# Reading a nanobody interface on a putative dehydratase

The target is a putative pterin-4-alpha-carbinolamine dehydratase. The binding site spans neighboring helices and a proline-rich loop at its N terminus.

Target sequence: MPPDLPPTTLLLPAEIDALSQRLPLWTREAGDKAIKRHLHFVDFAAAFGFMSAVAQTAEAIDHHPEWSNVYNHVSIRLTTHDKGGLSDRDVALAEAIDAAATRFNAVYGG

Starting nanobody: EVQLVESGGGLVQAGGSLRLFCAASGFPFSPLLMAWLRQAPGKRREWVAMILKQYFTLYADSVKDRFTISRDNAKNTVSLQMNSLKPEDTAIYFCAAISPDGGNPGGLKYHWGQGTQVTVSS

Folding the sequences together gives this model.
Amino acid sequence: MPPDLPPTTLLLPAEIDALSQRLPLWTREAGDKAIKRHLHFVDFAAAFGFMSAVAQTAEAIDHHPEWSNVYNHVSIRLTTHDKGGLSDRDVALAEAIDAAATRFNAVYGG
Amino acid sequence: EVQLVESGGGLVQAGGSLRLFCAASGFPFSPLLMAWLRQAPGKRREWVAMILKQYFTLYADSVKDRFTISRDNAKNTVSLQMNSLKPEDTAIYFCAAISPDGGNPGGLKYHWGQGTQVTVSS
């Protein structure tokens, strides 16, 4: 019987301010309740492969993105709904997303 | 067969340090997440620390800033550095690995070691 994961912890204001250094490819929403990233891939197969890899991490840490996919574009918004802001799980998932974007060769400026 | 084997437990005085090690073998793919849990007498097993890949970590509030989890993918090991130990850290410490349950969508499969005893005396 697995125990519950540790409680989700909201980021302190100093931690939010540091996000631009830690997560330079992510944009903070006004009010600092969410971060966003838009990704572009060579085709649908790459975009879907990217999403599938992210989904594994999301399940493992019990934290899921708000996202949409149109062909080879993926738009992602991370927030912690039940805490009303950004949390350690949002940062964990953002880092996993950045790693997956590199692995699936996300295209910028394309 | 999946195996997780813990080592490094023992008796230490309050304020002291111990380093636990966990050797993982038999996984067909590297697990998504590895962790340390503990179970004190009469209490439920609780998460202590977890590491996603090699650079994202989460800690229980009670051990934050005193414990450090690290993972060596080359040696397929995970370790827990425990500093400033307190009597309330006395517990059996278990290594765990978490992977997706391939036969159950959205499910998780947990793997556990046998545990190693840590006893912190006053």

Every structure and binding outcome here comes from computational prediction, not measurement. Numbering runs sequentially along each chain and follows no antibody scheme. Each step changes the best nanobody so far, called the parent, mostly by exchanging one or two side chains in its binding loops, CDR1 to CDR3.

## CDR2 against the helices

Suppose we introduce L58E: what happens to binding? It is predicted to decrease, so the parent stays. Binder L58 in CDR2 rests against target D88 and R89, whereas the glutamate variant cannot be placed reliably. Although glutamate could pair with the arginine, lost nonpolar packing and repulsion from the aspartate may matter more.

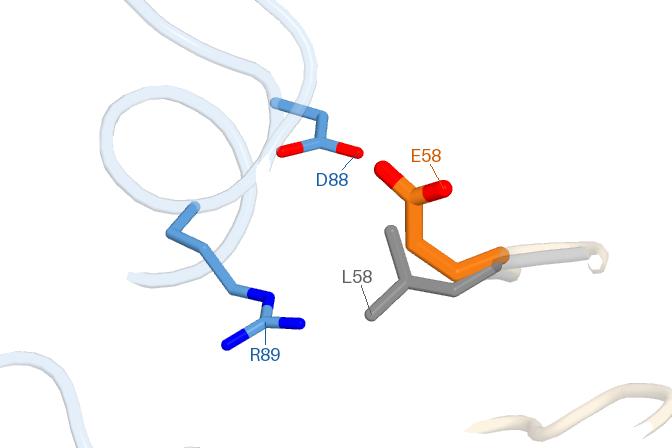
L58E laid onto the parent's pose, with the old side chain gray, the new one orange, and target D88 and R89 blue. In every panel, a dashed line is a polar contact in that particular model; the text follows the consensus of the predictions, so the two can differ.

Does the binder attach better after L52V+Y110F? No, it is expected to attach less well. In the parent, CDR2's L52 meets target T57 and CDR3's Y110 meets target P2. Shortening one and removing the other's hydroxyl leaves the binding arrangement uncertain, and either could be responsible.

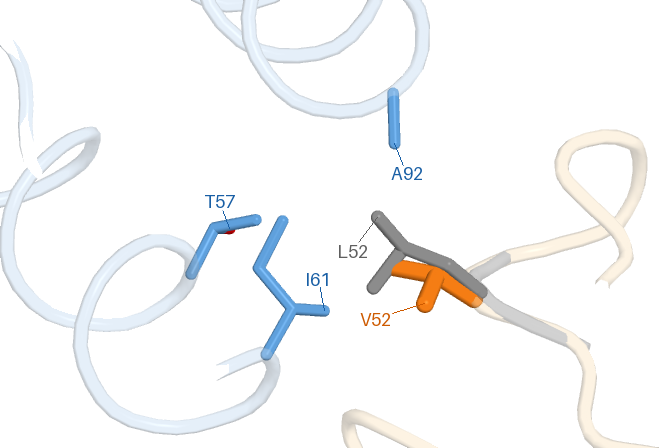
L52V laid onto the parent's pose, near target T57, I61 and A92.

## CDR1 and CDR3 on a shared helix

How does P28T+L32I compare with the parent? It outperforms it in predicted affinity and becomes the new parent. In CDR1, I32 keeps leucine's contact with target Q56 and adds T57. Binder L33 and I98 now reach target A60, and binder Q54 reaches target A96, while binder L52 loses its packing against target T57.

Isoleucine branches closer to the backbone than leucine and may fit this helix better. Binder position 28 makes no steady contact before or after, but losing its proline could reshape the loop, so the credit belongs to the pair.

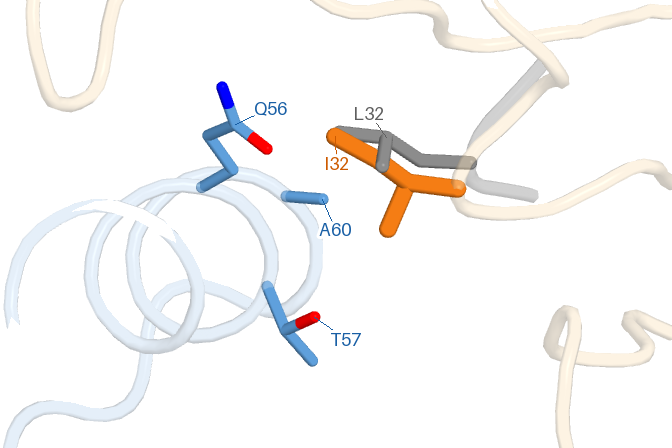
L32I beside target Q56, T57 and A60.

Is G106D+L108F a gain or a loss? The prediction is a large loss, with no dependable placement. In CDR3, G106 has no steady partner, while L108 lies against target E59 and A60. An acid near that glutamate, a stiffer loop or a bulky ring could each interfere.

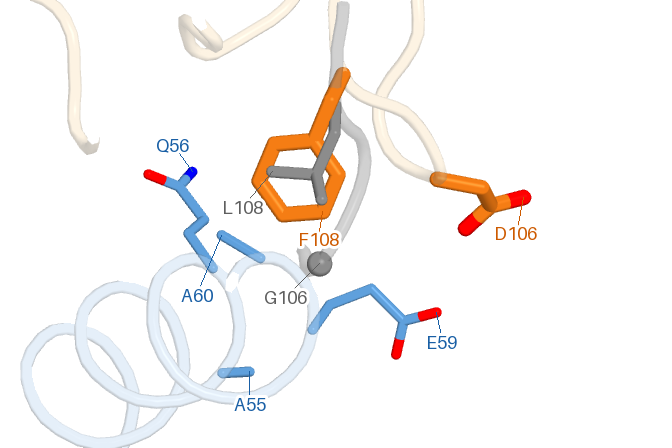
G106D+L108F with target A55, Q56, E59 and A60.

## CDR2 near the target's E95

Which binds more strongly, F56L+P100T or the parent? The parent, by a wide computed margin. Binder F56 covers target V91, A92 and E95, and CDR3's P100 touches target Q56. The variant gives up both an aromatic surface and a backbone constraint and finds no convincing position, so the two effects cannot be separated.

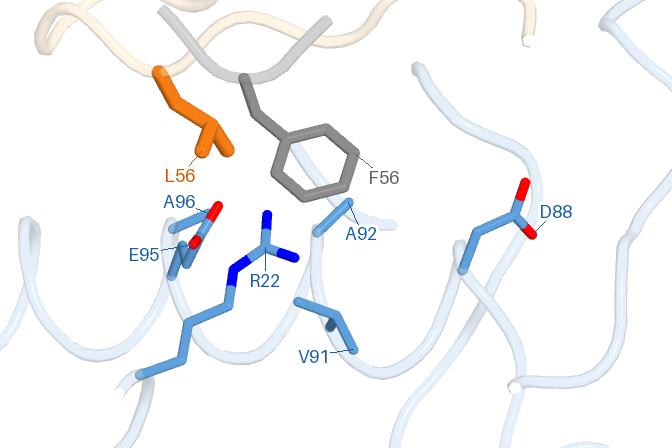
F56L near target V91, A92 and E95.

What should we expect from F56Y? Predicted binding is comparable, and the parent is kept. Tyrosine preserves the ring's contacts, reaches target R22 and hydrogen-bonds to the backbone of target D88. These additions bring no clear benefit, perhaps because the hydroxyl must give up water to make them.

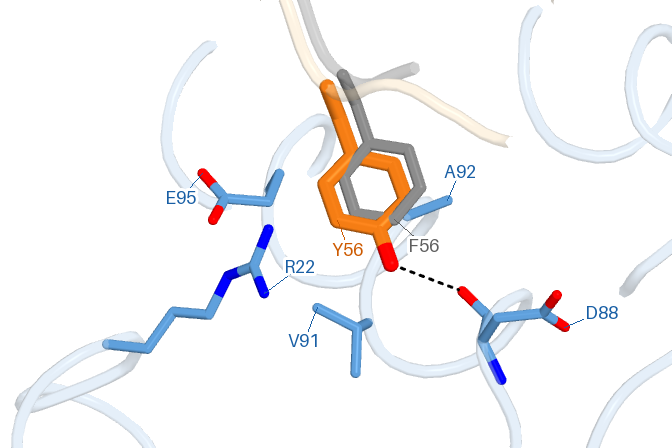
F56Y among target R22, D88, V91, A92 and E95.

## The helix face from the target's Q56 to A60

If we make I32F+G106F, what happens to binding? It drops sharply in the prediction, and no reliable complex emerges. A ring may be too large where binder I32 meets target Q56 and T57. However, replacing the flexible G106, which has no steady contact, could also disrupt CDR3.

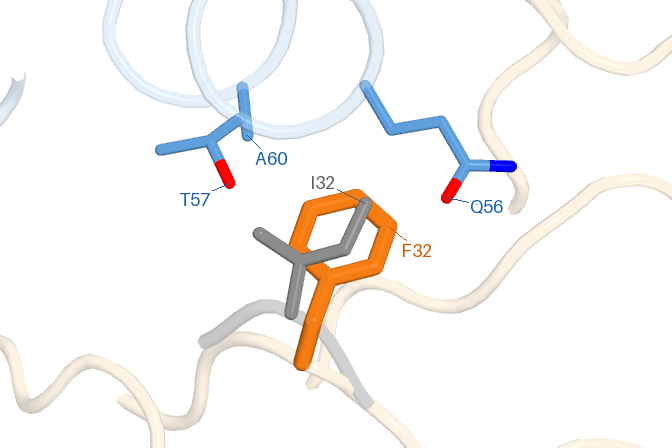
I32F beside target Q56, T57 and A60.

Does I32L+L108Q help the binder attach? No, modelled attachment is far weaker and its geometry unclear. The pair restores leucine beside target Q56 and puts a polar amide where binder L108 lay against target E59 and A60. Both changes may erode packing along this helix.

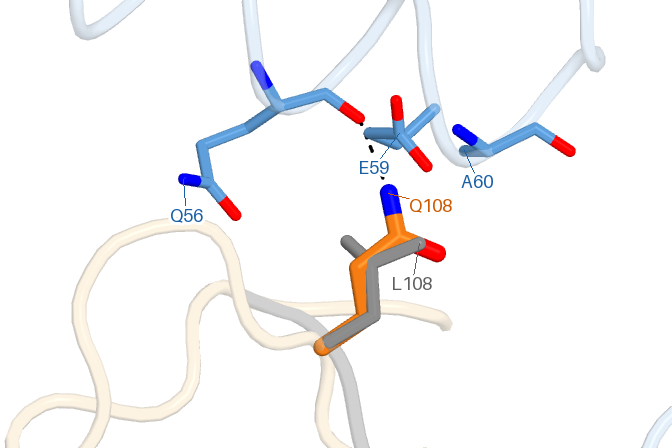
L108Q beside target Q56, E59 and A60.

How does L108F alone compare with the parent? It falls far short in predicted affinity, so this change is damaging even without G106D. Leucine's fit against target E59 and A60 gives way to an uncertain placement, suggesting that this spot cannot accommodate a broad, rigid ring.

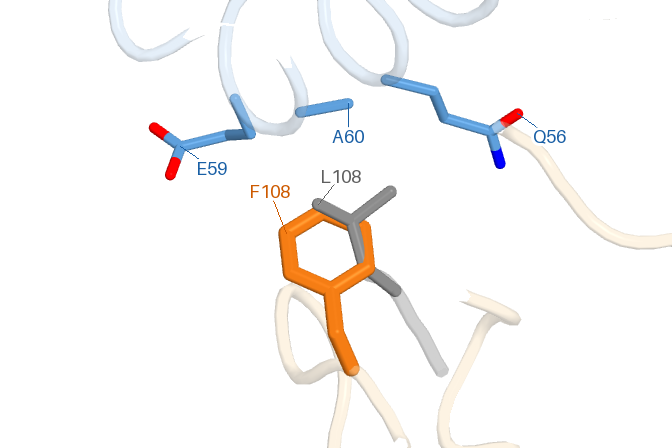
L108F with target Q56, E59 and A60.

## CDR2 around the target's D88 and A92

Is L58D a gain or a loss? It is computed to be a large loss, with no trustworthy bound arrangement. Both acids have now fared poorly in place of the leucine against target D88 and R89, which supports a need for nonpolar packing there.

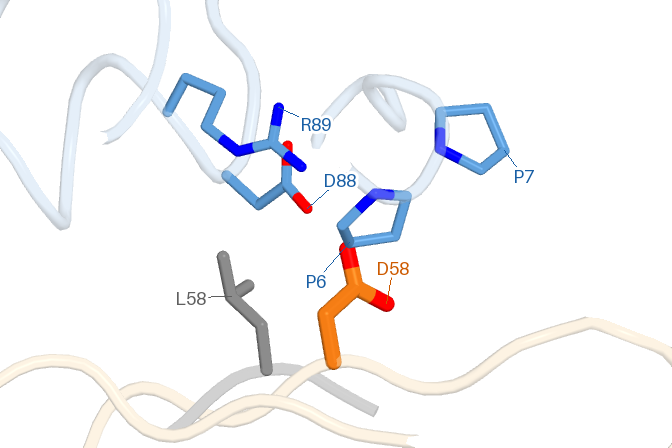
L58D near target P6, P7, D88 and R89.

Which binds more strongly, F56S or the parent? The variant is predicted to be far stronger and becomes the parent. Serine gives up target V91, keeps A92 and hydrogen-bonds to E95. Binder L58 gains target I61 and A92, and framework D61 gains a hydrogen bond to target T9, although framework W47 loses target D4.

A small hydrogen-bond donor plausibly suits the glutamate while letting neighboring residues settle closer. Here a large side chain proves dispensable despite its contacts.

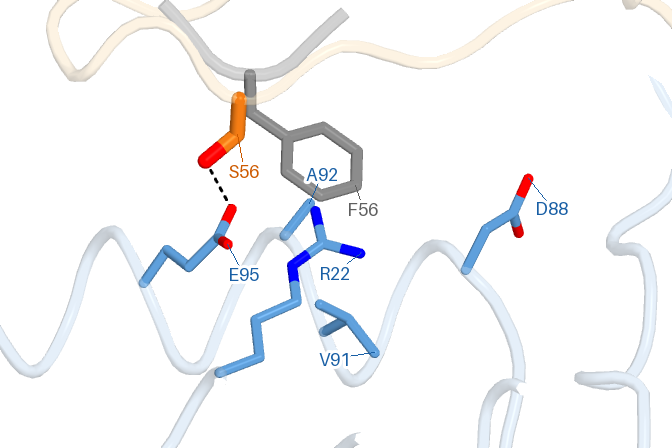
F56S beside target V91, A92 and E95.

What is the expected outcome of L52V alone? Binding is likely to be greatly impaired. Binder L52 only grazes target T57, I61, A92 and A96, and valine keeps just the light contacts with T57 and I61. Binder L58 also loses target I61 and R89, while binder I32 and W112 gain target A60 and P3, respectively. Leucine's reach may help seat CDR2 across the helices.

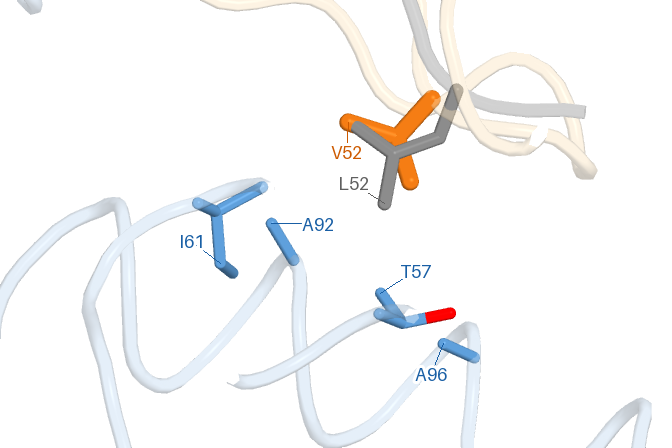
L52V among target T57, I61, A92 and A96.

## CDR1 and CDR3 near the target's Q56 and E59

What happens to binding with I32Y+P105E? The prediction shows a steep decrease. Tyrosine loses isoleucine's hold on target Q56 and T57, and glutamate loses proline's light contact with target S52, A55 and Q56. Binder I98 loses target A60, binder M50 loses target L5, and binder W47 loses its hydrogen bond to the backbone of target P3. Such scattered losses suggest that the whole binder shifts.

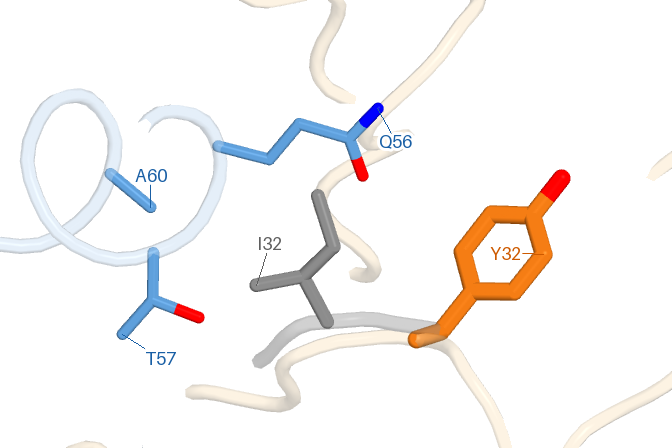
I32Y beside target Q56, T57 and A60.

Does the binder attach better with I98R+G106A? No, it is predicted to attach less well. In CDR3, arginine keeps the contact with target A60 and hydrogen-bonds to the backbone of E59 and A60. But alanine loses glycine's faint contact with target E59, and binder P100 leaves target Q56. A rearranged loop may cost more than the new bonds repay.

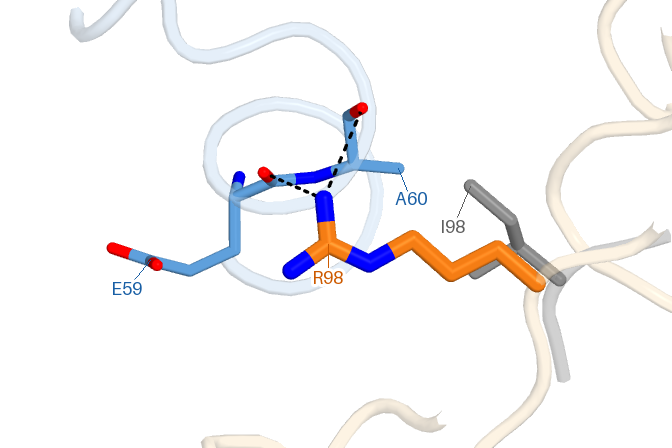
I98R with target E59 and A60.

## CDR2 between the helices

How does L52W compare with the parent? Its computed affinity falls far short, and its placement is unresolved. Leucine's light contacts with target T57, I61, A92 and A96 might suggest spare room, but tryptophan probably overfills a space that valine underfills.

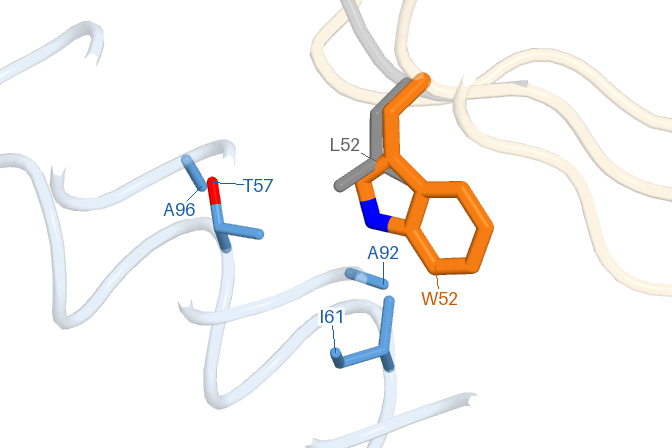
L52W among target T57, I61, A92 and A96.

Is L52N+L58I a gain or a loss? A heavy loss is predicted, without a credible bound position. Asparagine brings a polar group into largely nonpolar surroundings, while isoleucine alters the shape presented to target I61, D88, R89 and A92. Either could spoil the fit.

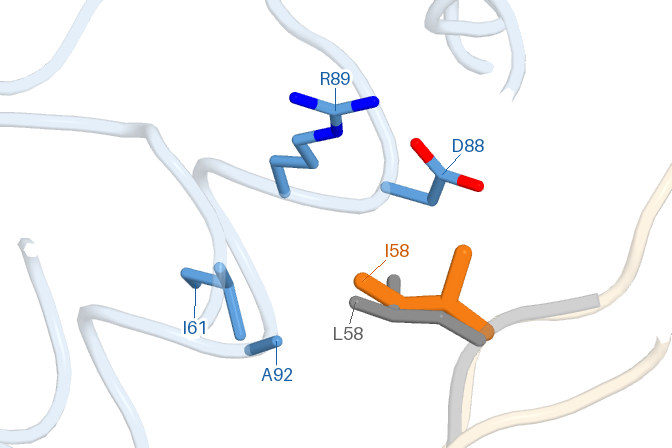
L58I laid onto the parent's pose, near target I61, D88, R89 and A92.

## The helix surfaces and the N-terminal loop

Which binds more strongly, I32Q+P105S or the parent? The parent is modelled as far stronger. Glutamine trades isoleucine's packing for hydrogen bonds to target Q56 and T57, and serine loses proline's glancing contacts with that helix. The bonds may be a poor substitute for packing, or CDR3 may miss proline's rigidity. A new hydrogen bond from binder W47 to the backbone of target D4 does not compensate.

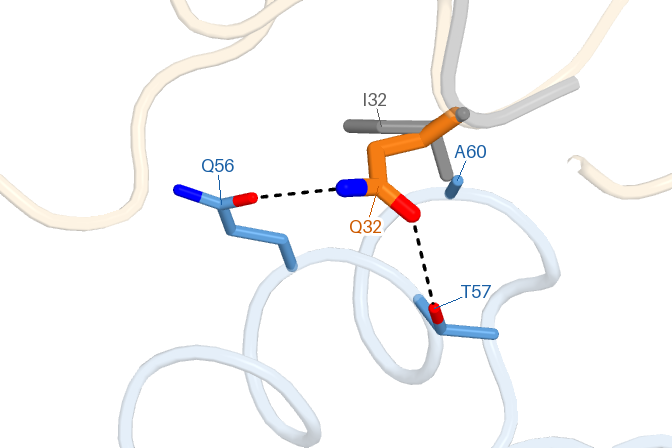
I32Q beside target Q56, T57 and A60.

What should we expect from Q54V+Y110V? Binding is predicted to be impaired, so the parent stays. In CDR2, V54 keeps target A96 but loses A99, while in CDR3, V110 only brushes the target P2 that tyrosine rested against. Binder I98 and P100 lose their helix contacts, though binder L52 and W112 gain packing against target A92 and P3, respectively. Either valine may be too short.

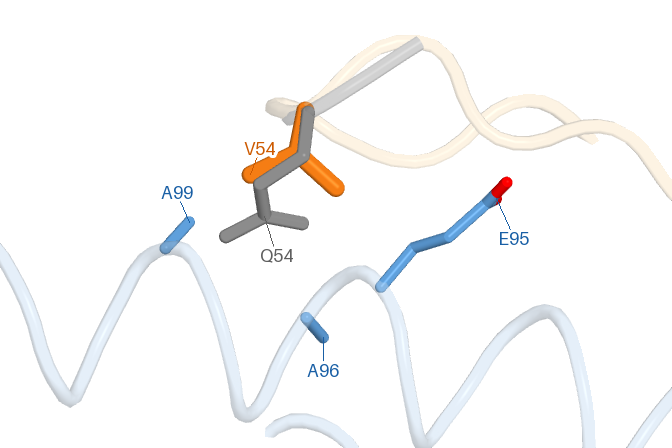
Q54V near target E95, A96 and A99.

## The interface as a whole

The best design in the series carries P28T+L32I+F56S. It ranks far above the start in predicted binding, and its modelled interface is moderately confident.

Its sequence: EVQLVESGGGLVQAGGSLRLFCAASGFTFSPILMAWLRQAPGKRREWVAMILKQYSTLYADSVKDRFTISRDNAKNTVSLQMNSLKPEDTAIYFCAAISPDGGNPGGLKYHWGQGTQVTVSS

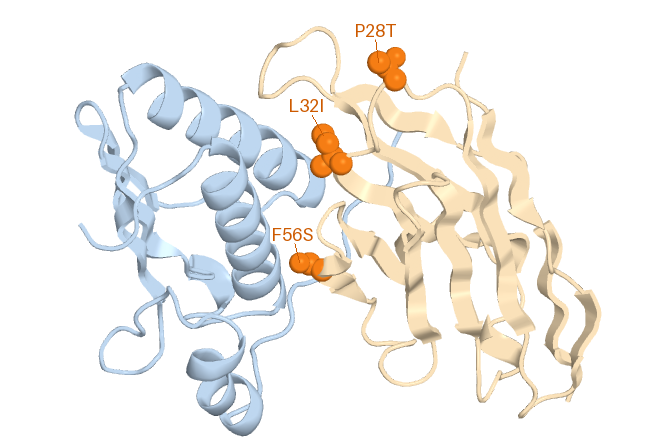
The whole complex, with the target pale blue, the binder pale orange and the side chains changed by P28T+L32I+F56S as orange spheres.

The predictions favor medium-sized aliphatic side chains against the helices: binder I32 on target Q56 and T57, binder L108 on target E59 and A60, binder L58 on target I61, D88, R89 and A92, and binder L52 between the helices. At binder position 56 they favor a small serine that hydrogen-bonds to target E95. Binder Q54, L33, I98 and P100 add helix contacts, while binder L37, W47, M50, D61, Y110 and W112 hold the target's N-terminal loop, though none of these is tested alone.

The predictions disfavor acids at binder position 58, phenylalanine at 108, and valine or tryptophan at 52. Rings or glutamine at binder position 32 also look unfavorable, on the weaker evidence of paired changes. Across this site, they tend to favor a side chain that fits and preserves its neighbors' packing over one that merely adds hydrogen bonds.